# Fitting an antibody to a Roadblock/LAMTOR2 domain

An arginine stands on a helix of our target, its positively charged side chain next to a greasy leucine. The target is a Roadblock/LAMTOR2 domain-containing protein from Candidatus Poseidoniales, possibly just one domain of it, and the binder is an antibody Fv. Nothing here has been assayed: all structures and effects on binding are model predictions.

Target sequence: MRANAYSPPTSPRNVIERLMRPLVSLDDVISLTVFEHDGFVIYQSENNSNHTAHQLGRWIELLSTVADTKNLTLVLENGHIILRKEKKFNVVLDLTRQANLGRARQTLEDCINELL

Starting Fv, VH and VL: VH: DVQLQESGPSLVKPSQTLSLTCSVTGDSITSDYWSWIRKFPGNRLEYMGYVEQKGPNYYNPSLKSRISITRDTSKNQYYLDLNSVTTEDTATYYCANTSKFYWGQGTLVTVSA VL: DIVLTQSPATLSVTPGNSVSLSCRASQSVRFILHWYQQKSHESPRLLIKFEDTRHSGIPSRFSGSGSGTDFTLSINSVETEDFGMYFCQQDFSDPPTFGGGTKLEIK

This is the structural model for those sequences.
Amino acid sequence: MRANAYSPPTSPRNVIERLMRPLVSLDDVISLTVFEHDGFVIYQSENNSNHTAHQLGRWIELLSTVADTKNLTLVLENGHIILRKEKKFNVVLDLTRQANLGRARQTLEDCINELL
Amino acid sequence: DVQLQESGPSLVKPSQTLSLTCSVTGDSITSDYWSWIRKFPGNRLEYMGYVEQKGPNYYNPSLKSRISITRDTSKNQYYLDLNSVTTEDTATYYCANTSKFYWGQGTLVTVSA
Amino acid sequence: DIVLTQSPATLSVTPGNSVSLSCRASQSVRFILHWYQQKSHESPRLLIKFEDTRHSGIPSRFSGSGSGTDFTLSINSVETEDFGMYFCQQDFSDPPTFGGGTKLEIK
């Protein structure tokens, strides 16, 4: 089979991708991954090798270590990470070092509220 | 509060282009995705496609060469054009936003000689 | 395309009795499965989103269950306003697809 002469646009939408679009559109956002508690990826905004099945398992373990929290923000050398735990899925949000964390958190909250 | 209303002809001849308008009030079509869905006789529903502001349109591959969805943000309206219709395109056409679960009331379009 | 098969095609019930409507997907749609009601000459009305989450304003007699490929809409103590068509819809993979519907009618 020859290489595909066309590339369809970004992966087909599902309601999760559509509702998360405002968050993905922020300049501060490097990537967004939505995955289930077993590590199944529902949506990923970009090809992002940092969110392999192994890394997603580590995020799941971290969220269980900080029981009762729905949000966890990590401040790292290369940027920030916001983890959000919901009933049916988790969100990992990678942010630039200079990100406006308040805006990112509020936008995430708004997107989740639209979903629920 | 949000309302979607379809308008356009109820009868279209084979080989012509079916053109419909969706008028949206209570929300802006410049945010999110805005879709067309149709229901055939016999209760089969088909997702046709969507328009959004910052990305390419999506069209169901079953309709890809015949369908066009466009918009006019100044009127807060979006449009369906379905080319080269046949009697098999007879259906009730809905405009919809399936991420927020808004639906118009639907408009029956009959394709008949 | 992901095919959603609804059964039965028609379900006759006496008001006050409870029913279950089935939706089976040709491949897993995880939890991204919605249920709609459509009465004659009306647009679809969302009942249950994301497998089991009742939409705002929907009576508690409606509930959803299942996951993956097998989903059920349950209606406890059917009321006369509940008669009509019921559709499941997946929005997990493009194109979104709908089941063929179950007609709920008075016995």

Numbering runs sequentially along each chain. Antibody residues are labelled VH or VL, and unlabelled ones belong to the target. Each design modifies the current lead, initially the starting Fv.

## Methionine in place of VH Tyr33

Against the current lead, VH Met33 is predicted to be equivalent. The CDR-H1 tyrosine rests against Arg13 and Arg18 and hydrogen-bonds to Glu17 and Arg21. Methionine keeps only the Arg18 contact, so those hydrogen bonds apparently add little.

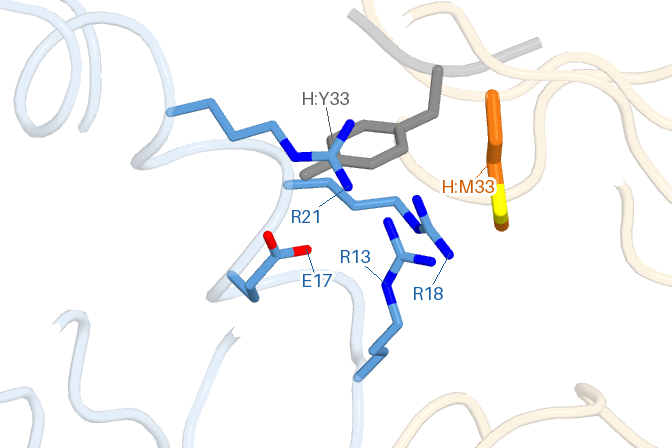
Methionine (orange) in place of VH Tyr33 (gray), with target Arg13, Glu17, Arg18 and Arg21 (blue). In every panel, a dashed line is a polar contact in that particular model; some don't hold up in repeat predictions, and the text doesn't count them.

## Phenylalanine in place of VH Tyr50

As for VH Phe50, expected binding stays about the same. This CDR-H2 ring leaves Arg13 and merely grazes Arg18. Elsewhere, VL Phe31 gains contact with Ile16 while VL Lys49 loses its hydrogen bond to Leu116, changes that may balance out.

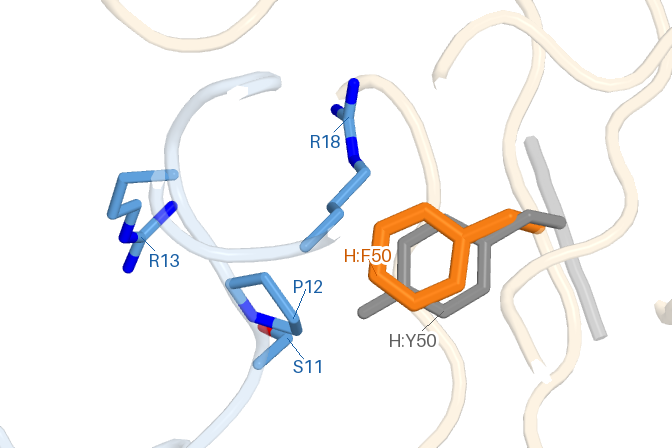
Phenylalanine in place of VH Tyr50, with target Arg13 and Arg18.

## Proline in place of VL Ile32

The VL Pro32 design is predicted to bind far worse. Isoleucine only brushes Val15, Ile16 and Ile42, yet with proline the antibody cannot be confidently placed on the target. Proline's rigid backbone may distort CDR-L1, though there are no reliable contacts to check.

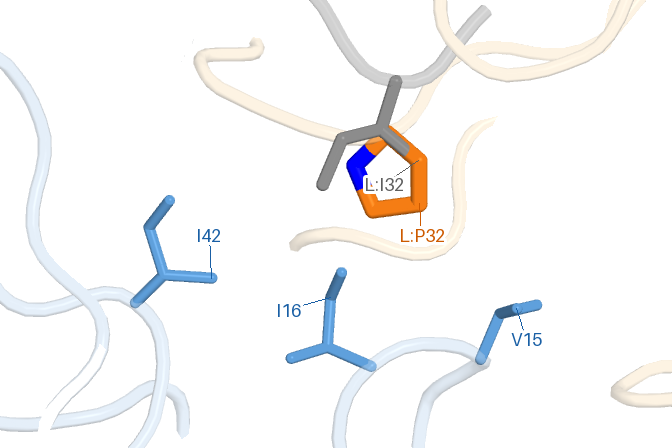
Proline in place of VL Ile32, with target Val15, Ile16 and Ile42.

## Glycine, arginine and histidine in place of VH Tyr58, VH Lys100 and VL Phe92

For VH Gly58, VH Arg100 and VL His92 together, the computed call is worse. VH position 58 makes little contact either way. In CDR-H3, a lysine that skims Glu114 becomes an arginine pressed against the like-charged Arg18. In CDR-L3, histidine loosens phenylalanine's hold on Phe40. Repulsion and lost packing are both plausible causes.

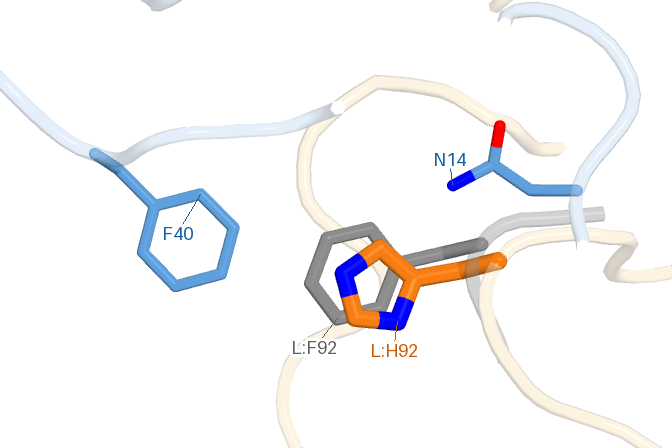
Histidine in place of VL Phe92, with target Asn14 and Phe40.

## Tyrosine in place of VL Asp91

VL Tyr91 comes out level with the lead in predicted affinity. The CDR-L3 aspartate touches Val15 and forms a salt bridge with Arg18. Tyrosine gives up the bridge but lies against Asn14 and Val15, with a backbone hydrogen bond to the latter, apparently an even trade.

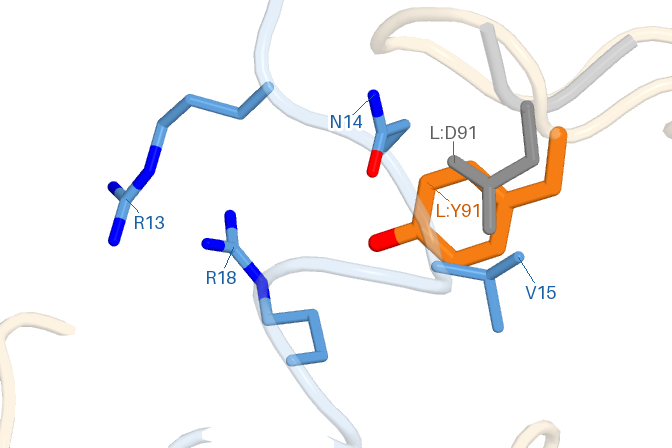
Tyrosine in place of VL Asp91, with target Asn14, Val15 and Arg18.

## Asparagine in place of VH Glu52

With VH Asn52, the antibody is expected to bind about as well as before. The CDR-H2 salt bridge to Arg21 disappears, and asparagine finds no lasting partner. Salt bridges can be worth little when water solvates the separated charges well.

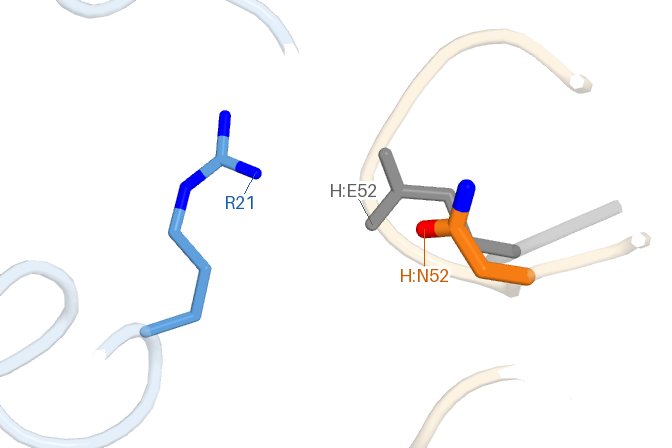
Asparagine in place of VH Glu52, with target Arg21.

## Aspartate, histidine and glutamate in place of VH Tyr33, VH Gln53 and VL Asp94

The design with VH Asp33, VH His53 and VL Glu94 is predicted to bind better and becomes the current lead. VH Asp33 swaps tyrosine's hydrogen bonds for salt bridges to Arg13 and Arg21, still touching Arg18. The longer VL Glu94 keeps its backbone bond to Arg13 and adds a salt bridge there. Neither residue at VH position 53 engages the target steadily. Matching acids to arginines probably helps, but no replacement can be credited alone.

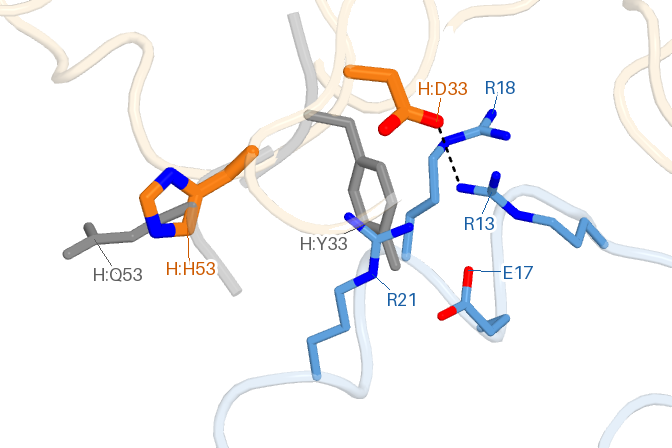
Aspartate and histidine in place of VH Tyr33 and VH Gln53, with target Arg13, Arg18 and Arg21.

## Arginine, valine and lysine in place of VH Asp32, VL Ile32 and VL Glu94

For VH Arg32, VL Val32 and VL Lys94 combined, the modelled verdict is far worse. VH Arg32 reaches Leu19, Pro22 and Glu114, where aspartate only skirted Arg18 and Arg21. But VL Val32 slackens contact with Val15, VL Lys94 abandons Arg13, and the antibody shifts, breaking VH Asp33's salt bridges. Turning acids into bases beside so many arginines is a likely culprit.

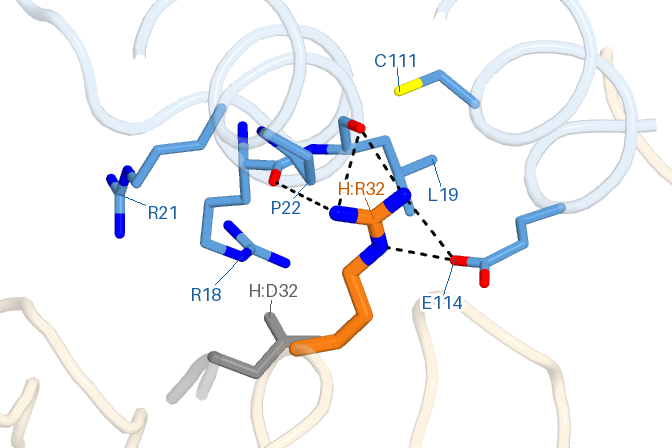
Arginine in place of VH Asp32, with target Arg18, Leu19, Pro22 and Glu114.

## Methionine in place of VL Phe50

Compared with the lead, VL Met50 is modelled as equivalent. The CDR-L2 ring sits against Val15 and Leu115, which methionine touches only lightly. A new hydrogen bond from VL Phe92 to Asn14, involving the backbone, may compensate.

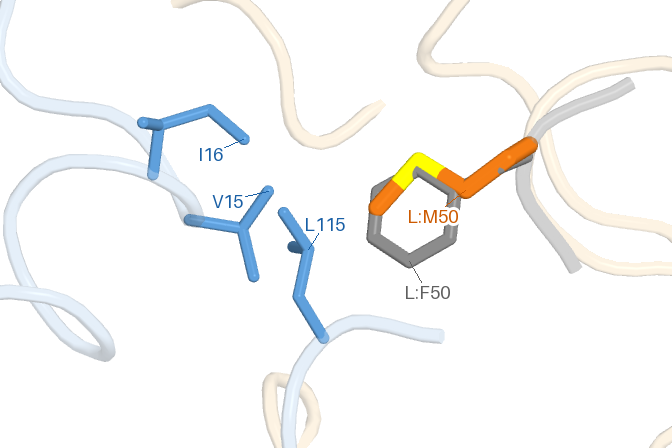
Methionine in place of VL Phe50, with target Val15, Ile16 and Leu115.

## Alanine in place of VL Arg30

With VL Ala30, predicted binding ends up worse. The CDR-L1 arginine lies against Phe40 and forms salt bridges with Glu36 and Asp38. Alanine touches Phe40 and Ile42 but cannot pair with acids, and VL Glu51 also loses its bridge to Lys88. Despite small gains elsewhere, this acidic patch seems to want a positive partner.

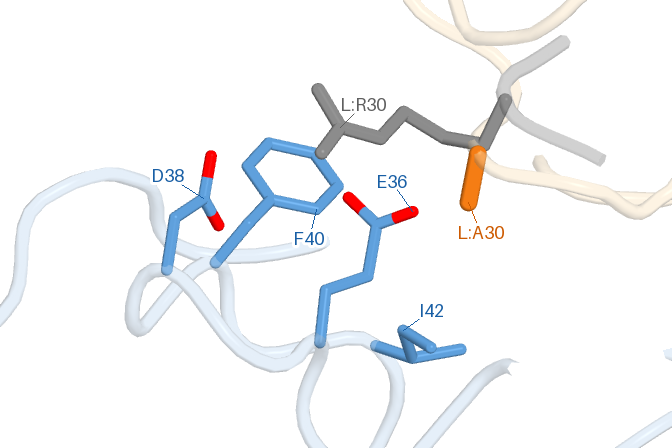
Alanine in place of VL Arg30, with target Glu36, Asp38, Phe40 and Ile42.

## Threonine in place of VH Ser99

The VH Thr99 design is expected to bind better and takes over as lead. Threonine keeps serine's hydrogen bond from CDR-H3 to Arg18 and, with its extra methyl group, nestles against Arg18 and Leu19. VH Thr98 now bonds to Arg18 too. Together these seem to outweigh the loss of VL Glu94's salt bridge to Arg13.

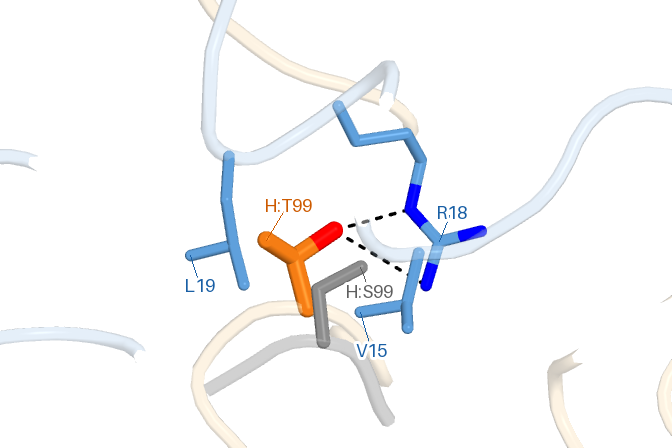
Threonine in place of VH Ser99, with target Val15, Arg18 and Leu19.

## Tyrosine in place of VL Phe31

The computed call on VL Tyr31 is worse. Both CDR-L1 rings lie against Glu36, Ile42 and Lys88, so the contacts do not explain it. Perhaps the added hydroxyl sheds water without finding a partner.

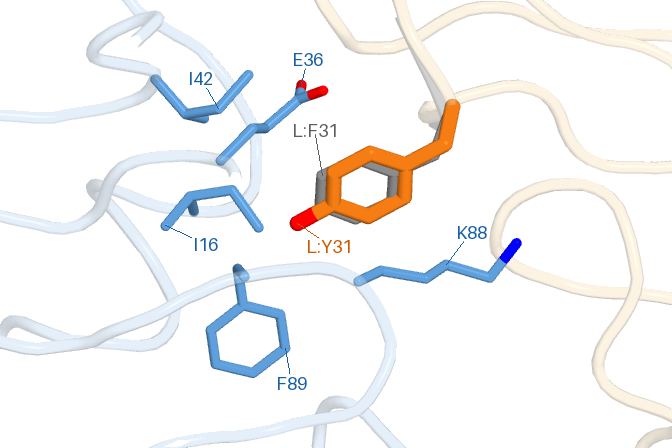
Tyrosine in place of VL Phe31, with target Glu36, Ile42 and Lys88.

## Aspartate, proline and methionine in place of VH Glu52, VL Arg30 and VL Phe50

Set against the lead, VH Asp52 with VL Pro30 and VL Met50 is predicted to be far weaker. VH Asp52 keeps a salt bridge to Arg13 and adds Arg21, while VL Met50, harmless alone earlier, still meets Val15 and Leu115. Suspicion falls on VL Pro30, which like alanine forfeits the bridges to Glu36 and Asp38, though it is not tried separately.

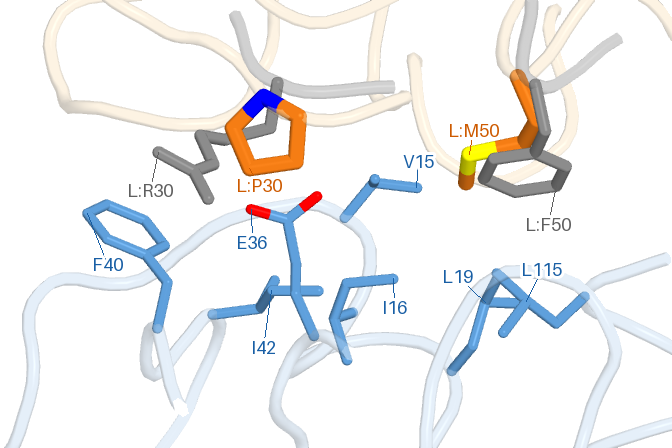
Proline and methionine in place of VL Arg30 and VL Phe50, with target Val15, Glu36, Phe40 and Leu115.

## Methionine in place of VH Thr99

As for VH Met99, modelled binding gets worse. Methionine still covers Arg18 and Leu19, but the hydrogen bonds to Arg18 from this position and VH Thr98 vanish, and VH Asp33 switches from Arg13 to Arg18. A small hydroxyl-bearing residue seems to suit this spot better than hydrophobic bulk.

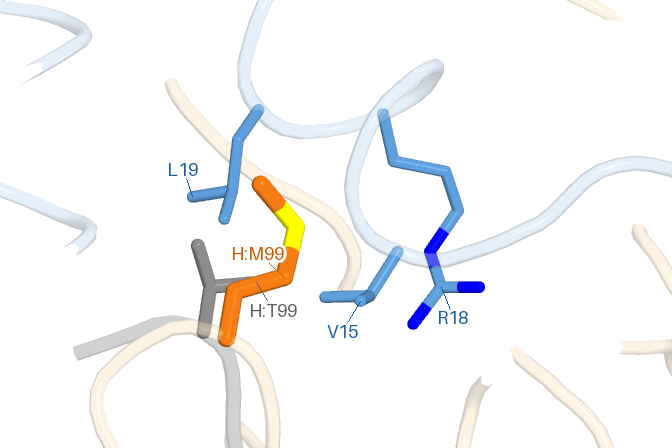
Methionine in place of VH Thr99, with target Val15, Arg18 and Leu19.

## Glutamine in place of VL Ser93

The VL Gln93 design is predicted to bind about the same. Both side chains only graze Pro12, Arg13 and Asn14 from CDR-L3, so the extra length finds nothing new.

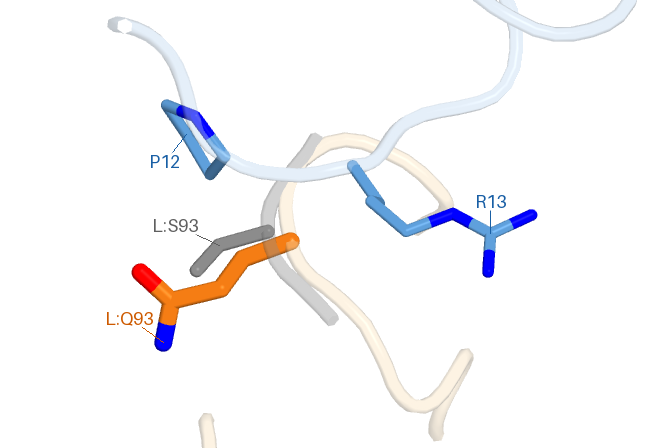
Glutamine in place of VL Ser93, with target Pro12 and Arg13.

## Arginine in place of VL Lys49

For VL Arg49, the prediction is no difference. The framework lysine hovers near the target's C-terminus, whereas arginine hydrogen-bonds to the Leu116 backbone, and VL Glu94 regains its bridge to Arg13. These additions apparently count for little.

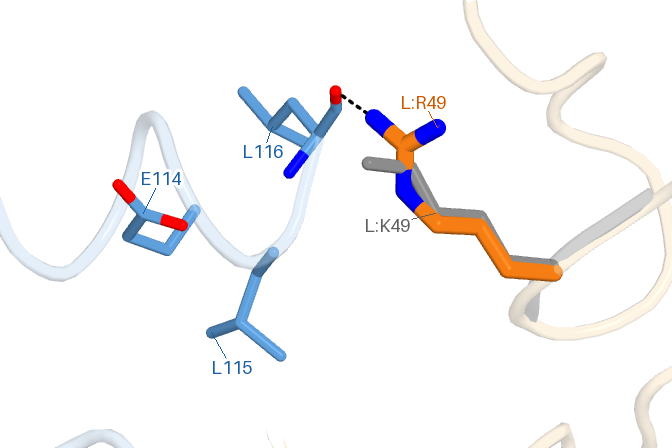
Arginine in place of VL Lys49, with target Glu114, Leu115 and Leu116.

## Aspartate in place of VL Ser93

VL Asp93 matches the lead in computed affinity. It settles more firmly against Pro12 than serine does but forms no salt bridge with Arg13, although VH Asp32 gains one with Arg18. As glutamine also suggests, this position looks tolerant.

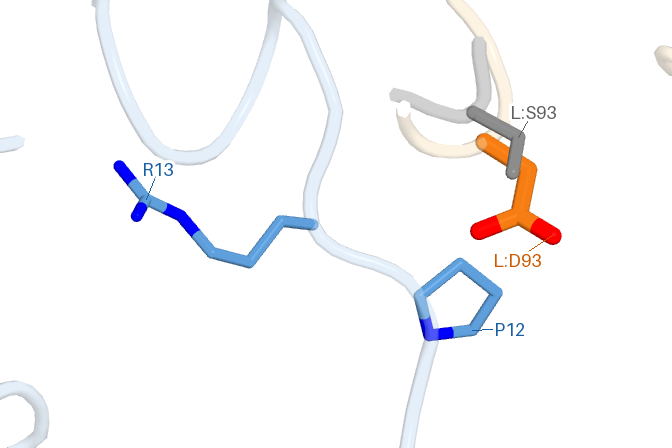
Aspartate in place of VL Ser93, with target Pro12 and Arg13.

## Tyrosine in place of VH Lys100

With VH Tyr100, the antibody is predicted to bind better, and the replacement is kept. Lysine has no stable partner, while tyrosine lies against Leu19. VH Phe101 now meets Glu114, which also gains a salt bridge and a backbone hydrogen bond from VL Lys49. An uncharged ring plausibly suits this greasy spot near Arg18 better than lysine or the earlier arginine.

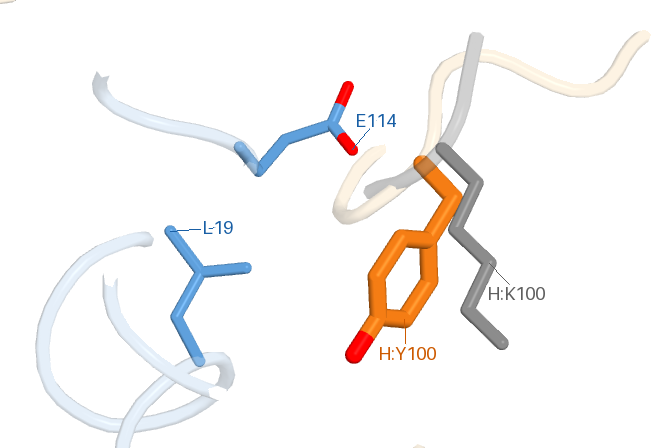
Tyrosine in place of VH Lys100, with target Leu19 and Glu114.

## The finished antibody

That design is the best overall, carrying VH Asp33, VH His53, VH Thr99, VH Tyr100 and VL Glu94. It is predicted to bind far better than the starting Fv, with a confidently modelled interface.

Final sequence: VH: DVQLQESGPSLVKPSQTLSLTCSVTGDSITSDDWSWIRKFPGNRLEYMGYVEHKGPNYYNPSLKSRISITRDTSKNQYYLDLNSVTTEDTATYYCANTTYFYWGQGTLVTVSA VL: DIVLTQSPATLSVTPGNSVSLSCRASQSVRFILHWYQQKSHESPRLLIKFEDTRHSGIPSRFSGSGSGTDFTLSINSVETEDFGMYFCQQDFSEPPTFGGGTKLEIK

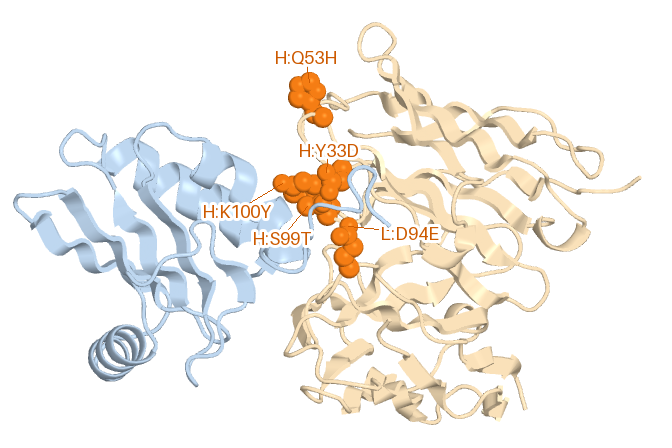
The final complex, with the target pale blue, the antibody pale orange and side chains that differ from the start as orange spheres.

## What this target wants

The predictions favor acids facing the target's Arg13, Arg18 and Arg21, notably VH Asp33 and VL Glu94, although these arrive together and the acids at VH 52 and VL 91 are individually replaceable. The acidic patch of Glu36 and Asp38 calls for the opposite charge, supplied by VL Arg30.

Around Arg18 and Leu19, the models prefer threonine at VH 99, which both bonds and packs, beside an aromatic ring at VH 100. VL Phe31, VL Ile32 and VL Phe92 provide hydrophobic cover for Ile42, Val15 and Phe40, while VL 49, VL 50 and VL 93 accept the replacements tried singly.

The predictions argue against proline in CDR-L1, tyrosine at VL 31, methionine at VH 99 and removing VL Arg30. Less certainly, since the evidence comes from combined replacements, they also discourage new positive charges beside the target's arginines.